# Tuning a minibinder against an SRPBCC family protein

The starting design is a 64-residue minibinder that lays two helices and two strands against an SRPBCC family protein from Actinomycetota. All structures and shifts in binding described here come from computation, not measurement.

Target sequence: MDIEAGLTTAASVDAVLKYVDDLAVYPEWMSLVHSATRDVSSPEPTWNVELRASVGPFARSKRLRLVRTVNERGRIVFERREIDGRTHATWRLTVTIAPGLGAATSRADDGAGATTLTMQLHYDGRFFVGVVESILQQNIDAGRKRLSELLARRCGDR

Starting design: GNYKVSFPMFEFIIFLDIMPGEEDDYELEVLDKEAYKGKSEDEVYKAYLKYLKKYIKKKLKELQ

Co-folded model of the target and the binder:
């Protein structure tokens, strides 16, 4: 299954990169990411990630070892690579960062800080198909607003 | 298939992956230890599932 979410922000490409190319920063803006700690023993850029959510009087956690397999200005890829000898479902997060299409029209005053961010998750584990299908018919923008607000604060000094 | 969603929905779909997950990759913690003092693991898990169902229904309504 492939799912994609995107936003457009006034922040520059470089400002966006600082929030998305290092998993250790993700807890600042994606609440599901509870922690992401660099595994300094790995020869590859690797983080031990805890996804965590509270449900009433309980918390549920999932731990992932994620390697950054692509680190380019416009494209970053994180892939699950465990070292436990077991087979795991494919988990791949692709982050794409580009100047907005309006910015590409050579209007510098219209294109100042107009950056498009896209996140794509490829996951071949099981979802609850009926629930996921009904969810995918809906479109709500609260997470985009939170990230855009953080980027605006960081770029407000420009 | 490919699905285009909002960022809150994107995060929620990832959340849905972790909630019913298998034991060796997943942990369940009791935050209100007093309320579940003396409860068996099976009783705790059943209570968790009741809260999870309510949470999912509420979140779906919020996300539309």
């Amino acid at each position: 299954m492939d799912i994609e979410a995107g936003l457009t922000t006034a922040a520059s490409v470089d400002a966006v990169l600082k929030y998305v190319d290092d998993l250790a920063v993700y807890p600042e803006w994606m609440s599901l990411v509870h922690s992401a700690t660099r595994d300094v023993s790995s020869p590859e850029p690797t983080w031990n990630v805890e996804l965590r959510a509270s449900v009433g009087p309980f918390a549920r956690s999932k731990r992932l070892r994620l390697v950054r397999t692509v680190n380019e200005r416009g494209r970053i890829v994180f892939e699950r690579r465990e070292i436990d000898g077991r087979t795991h479902a494919t988990w791949r997060l692709t982050v794409t960062i580009a100047p907005g299409l309006g910015a590409a029209t050579s209007r510098a005053d219209d294109g100042a800080g107009a950056t498009t961010l896209t996140m794509q998750l490829h996951y071949d584990g099981r979802f609850f198909v009926g629930v996921v299908e009904s969810i995918l018919q809906q479109n709500i923008d609260a997470g985009r607003k939170r990230l855009s607000e953080l980027l605006a604060r960081r770029c407000g000094d420009r | 298939g490919n699905y285009k969603v909002s960022f809150p929905m994107f995060e929620f779909i990832i959340f849905l992956d972790i909630m019913p997950g298998e034991e060796d990759d997943y942990e369940l913690e009791v935050l209100d230890k007093e309320a579940y003092k003396g409860k068996s693991e099976d009783e705790v898990y059943k209570a968790y599932l009741k809260y999870l169902k309510k949470y999912i229904k509420k979140k779906l309504k919020e996300l539309q």

The binder's first strand pairs with target D2 and E4, and its second with target A59 and S61. Its first helix sets F10, I13 and I14 against hydrophobic target residues, including I3, L32 and L121, while its second helps enclose target F58. Each mutant is made from the best design so far, the parent sequence.

## I13F and K53E

The I13F/K53E mutant binds better than the parent sequence: agree or disagree? Disagree; it is predicted to bind worse.

In the first helix, I13 touches target I3 and L136, whereas the bulkier phenylalanine keeps only I3. In the second, E53 reaches target I135, where lysine had no lasting partner. Neither change can be blamed alone.

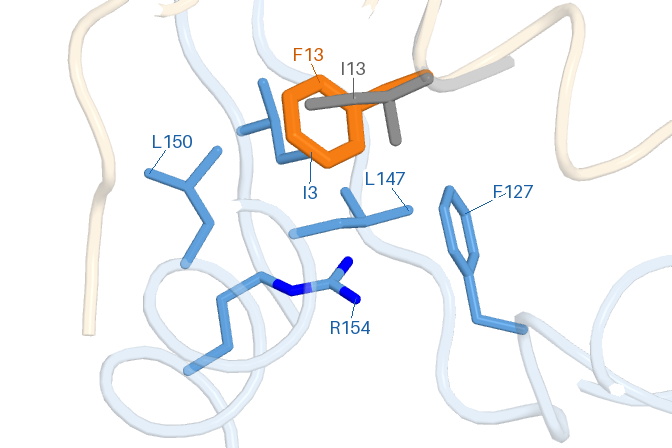
I13F, with the old side chain in gray, the new in orange, and target residues including I3 and F127 in blue. Here and below, any dashes link polar atoms that lie close in one sampled model; the text counts only contacts that most of the models share.

## F7H and Y48F

Might F7H with Y48F make a weaker binder? Not weaker; stronger, in fact, by prediction.

In the first helix, F7 rests on target A5, G6, L7 and M119, while histidine only grazes that first target strand. In the second helix, position 48 sheds its hydroxyl, keeps target F58 and R60, and adds V55, a plausible match for a less polar ring. The binder shifts, and this mutant becomes the parent sequence.

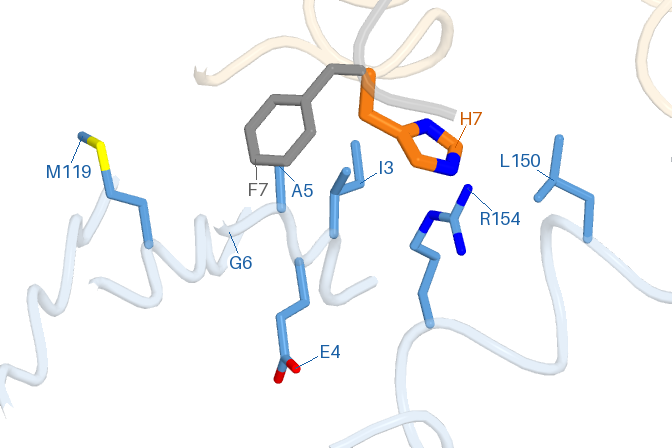
F7H beside target I3, E4, A5 and M119.

## E22I

If the budget covers only improvements, does E22I qualify? It doesn't; predicted binding falls sharply.

The binder's loop residue E22 forms salt bridges with target K62 and R80 and a hydrogen bond to the backbone of target A89. Isoleucine's side chain can do neither, and merely brushes target A89 and Y123 as the binder moves.

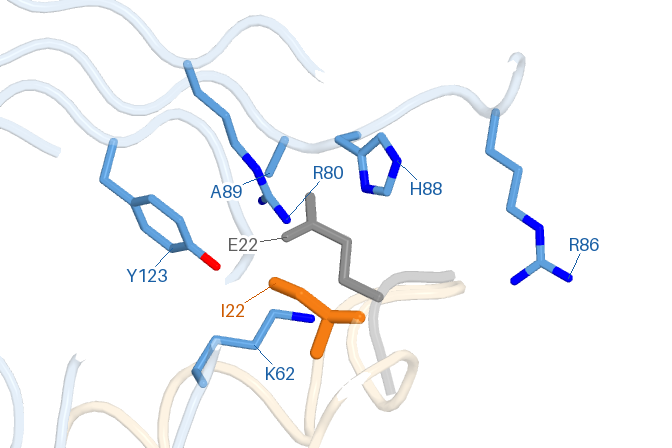
E22I among target K62, R80, A89 and Y123.

## D25E

Would you agree that D25E makes a better binder? You should disagree; modelled binding is far worse.

In the same loop, D25 pairs with target R80 and R86 and bonds backbone to backbone with target R63. Glutamate keeps the charge but adds a carbon. The mutant cannot be placed reliably, so its contacts offer no explanation.

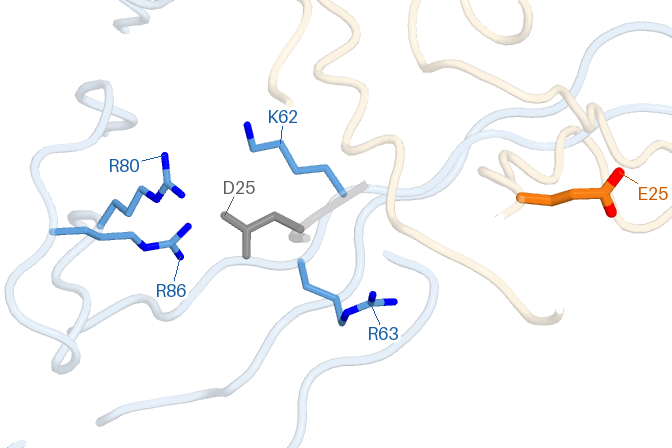
D25E overlaid on the earlier pose, near target R63, R80 and R86.

## D25E and Y36F

Could you say whether D25E with Y36F weakens binding? Yes, the predicted binder is much weaker.

Here E25 keeps aspartate's salt bridges and adds one to target K62, but lies near target E82 and D84, which may repel it. Binder loop position 36 touches target P57 and F58 with either ring. Since D25E also fares badly alone, it is the likelier cause.

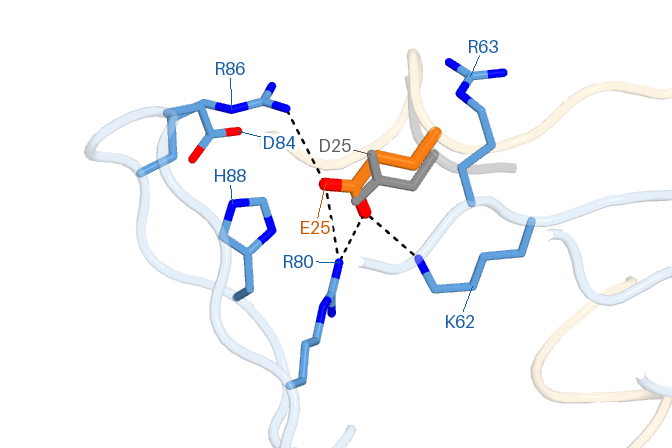
D25E among target K62, R80, D84 and R86.

## E22K

Only gains in binding are worth paying for, so does E22K make the cut? No; computed binding drops steeply.

Lysine reverses the charge that faced target K62 and R80, and finds no stable partner. Lost attraction, perhaps with added repulsion, is a reasonable explanation.

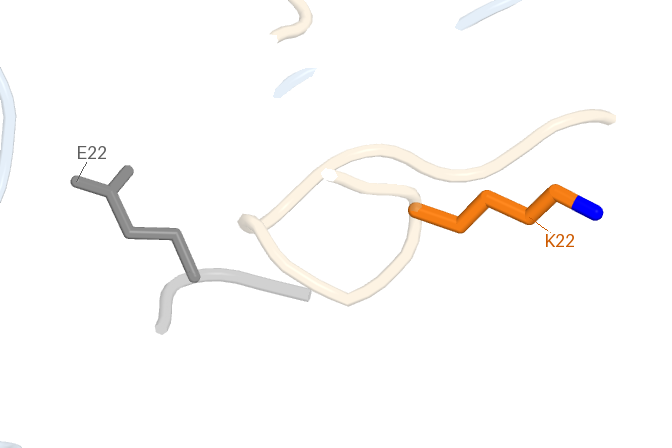
E22K, with no target residue near enough to draw.

## D17W

Suppose someone calls D17W an improvement: do you agree? Disagree; it is expected to bind far worse.

From the first helix, D17 makes a salt bridge to target K62 and a hydrogen bond to target Y123. Tryptophan trades these bonds for packing that extends to target L51, W91 and F127, and the binder repositions. Extra surface seems a poor substitute for matched polar partners.

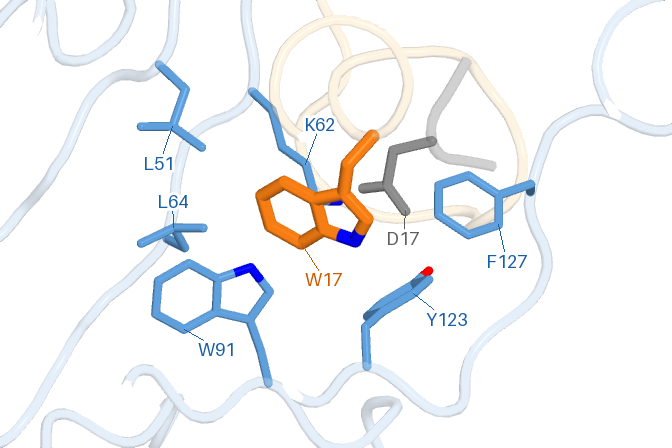
D17W among target L51, K62, W91, Y123 and F127.

## D32H and Q64F

Do you suppose D32H with Q64F makes a weaker binder? Yes, far weaker in the prediction.

Binder loop residue D32 skims target P57, while histidine packs there and makes a backbone hydrogen bond. At the binder's tail, F64 loses glutamine's faint touch on target R146. Elsewhere, binder I14 and F15 lose backbone bonds to target R60, but the local contacts do not explain so large a loss.

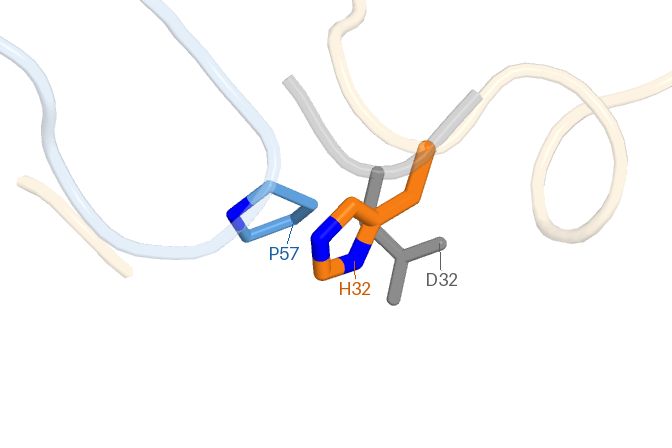
D32H beside target P57.

## L16P and E29A

With funds only for better binders, does L16P with E29A qualify? It doesn't; predicted binding plunges, and no dependable pose emerges.

Binder L16 touches target F127 and shares a backbone hydrogen bond with F128, while binder E29, on the second strand, pairs with target R52. Proline lacks an amide hydrogen and may distort the first helix, and alanine cannot form a salt bridge. Either could matter.

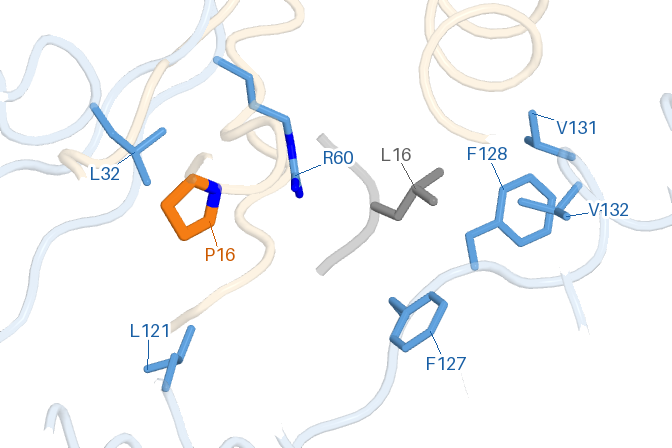
L16P overlaid on the earlier pose, near target F127, F128 and V132.

## E22N

E22N beats the parent sequence: true or false? False; it is modelled to bind far worse.

Asparagine is polar, but shorter than glutamate and neutral. The salt bridges to target K62 and R80 give way to a glancing contact with target R86 in a shifted pose. Polarity alone appears insufficient.

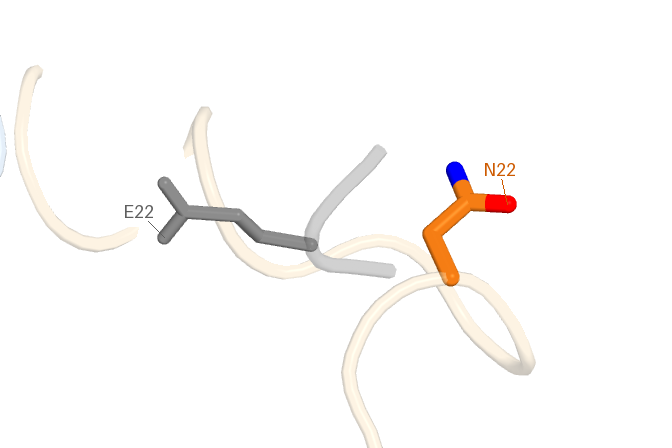
E22N, with the old binder overlaid on the new pose and no target residue close enough to show.

## A47L and L63N

Might A47L with L63N loosen the binder's hold? Yes, predicted binding is much weaker.

Both sit in the second helix. Position 47 touches target F58 before and after, and position 63 has no persistent target contact in either form. The contacts leave this result unexplained.

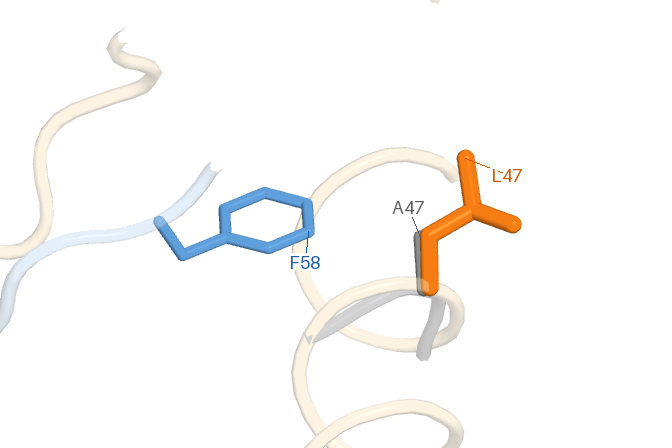
A47L beside target F58.

## E22P

Does E22P earn a place in a budget reserved for improvements? No; expected binding goes far down.

The binder moves, and proline offers only a backbone hydrogen bond to target R86 in place of the salt bridges. Isoleucine, lysine, asparagine and proline all remove the negative charge, which suggests that this is what the position needs.

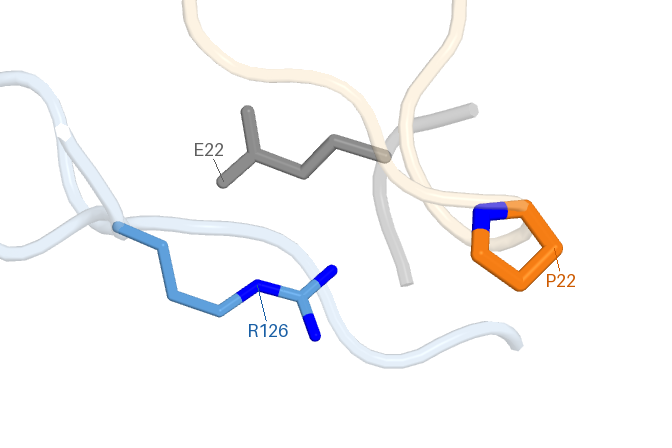
E22P near target R126.

## M19L and Y26L

The M19L/Y26L mutant is the better binder: agree or disagree? Disagree; its computed binding is far worse.

In the first helix, M19 touches target A89, G125 and R126, but branched leucine retains only R126. In the loop, L26 still lies against target R60 and K62 but lacks tyrosine's hydrogen bond to K62. Both losses may contribute.

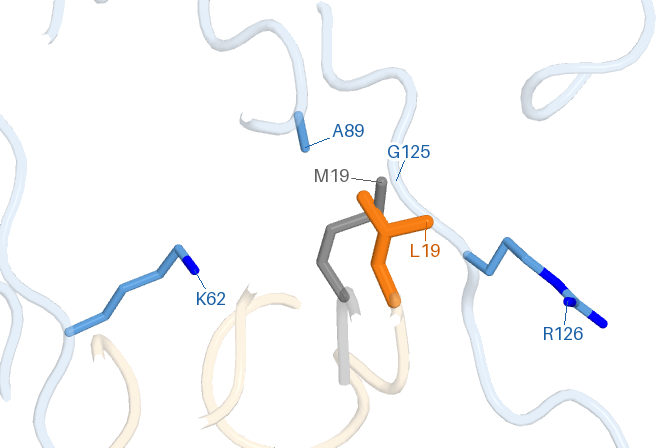
M19L near target A89, G125 and R126.

## P20L

Can you tell whether P20L makes a weaker binder? Not weaker; it is predicted to be stronger.

At the end of the first helix, proline touches target R126. Leucine instead packs against target F128, and its backbone bonds to target R154. The binder resettles, restoring first-strand hydrogen bonds with target D2. A freer backbone and a longer hydrophobic side chain may both help. This mutant becomes the parent sequence.

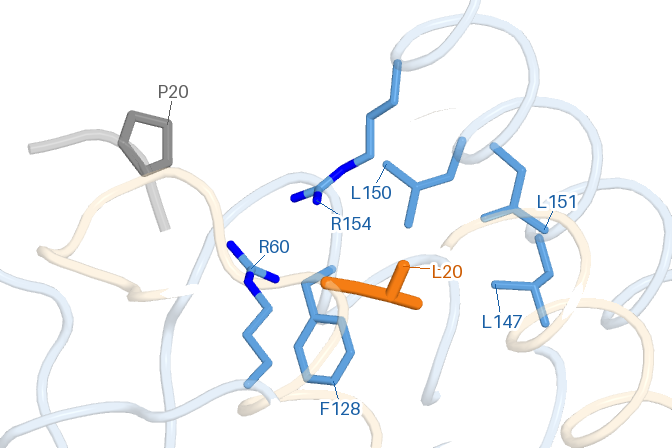
P20L among target R60, F128 and R154.

## D25Y and L31F

If only tighter binders get funded, does D25Y with L31F qualify? It doesn't; modelled binding goes down.

Binder D25 now only skims target S61, K62 and R63, and tyrosine just grazes target R86. In the loop after the second strand, F31 keeps target P57 and A59 but loses leucine's contact with F58. Binder E27 also loses its salt bridge to target R63. The two changes cannot be separated here.

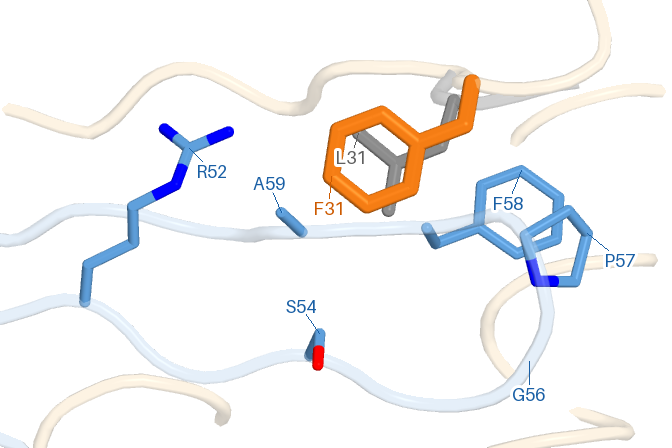
L31F beside target P57, F58 and A59.

## H7F

Would you agree that H7F improves on the parent sequence? Disagree; predicted binding is about equal, so histidine stays.

Phenylalanine packs against target A5 and M119, where histidine hardly reaches A5. That this makes little difference hints that Y48F drove the earlier paired gain, although the pose has since changed.

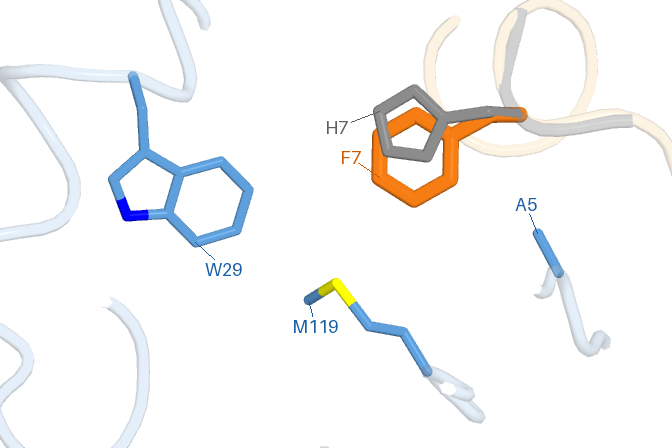
H7F near target A5, W29 and M119.

## Y55L

Might Y55L weaken the binder? Not weaker, just about equivalent by prediction, and tyrosine stays.

Either side chain reaches target V55 from the second helix, so the ring seems dispensable, even though binder F15 and Y51 lose their own contacts with V55.

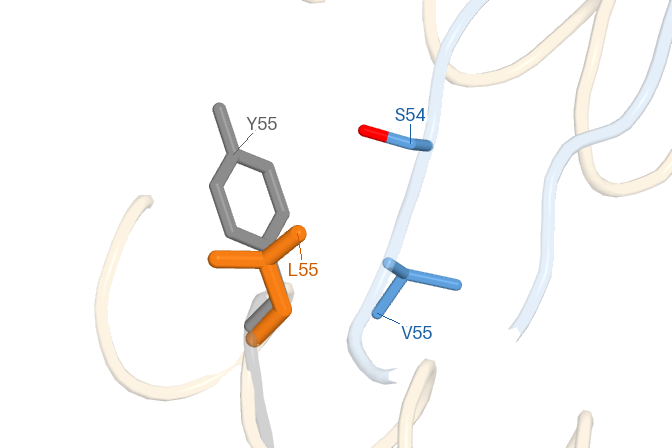
Y55L beside target S54 and V55.

## What this target wants

The best design is the P20L mutant, which also carries F7H and Y48F. It is predicted to bind far better than the start, with a confidently modelled interface.

Final sequence: GNYKVSHPMFEFIIFLDIMLGEEDDYELEVLDKEAYKGKSEDEVYKAFLKYLKKYIKKKLKELQ

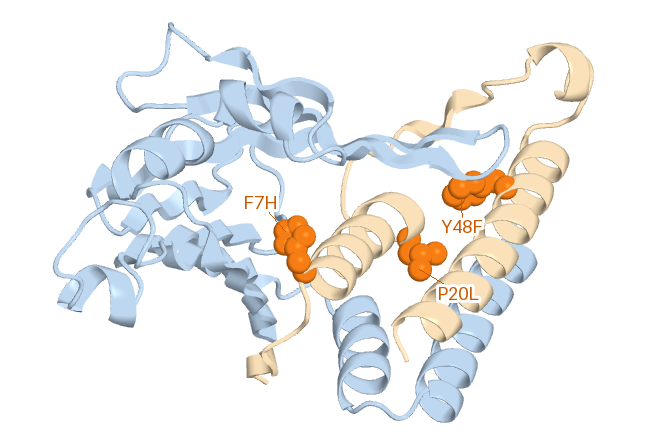
The final complex, with the target pale blue, the binder pale orange, and the F7H, P20L and Y48F side chains as orange spheres.

The predictions favor a binder that pairs its backbone with two target strands, at D2 and E4 and at A59 and S61, with hydrophobic packing between them. Binder F10 and I13 cover target I3, binder L20 meets target F128, and binder L31, F48 and Y51 surround target F58. Binder positions 7 and 55 tolerate the alternatives tried.

They also favor acidic side chains facing the target's basic ones: binder D17 at target K62, and binder E22 at target K62 and R80 or, in the final pose, R154. They argue against removing those charges or lengthening binder D25 and, less certainly because the changes came in pairs, against proline at binder position 16 or losing the polar contacts of binder Y26 and E29.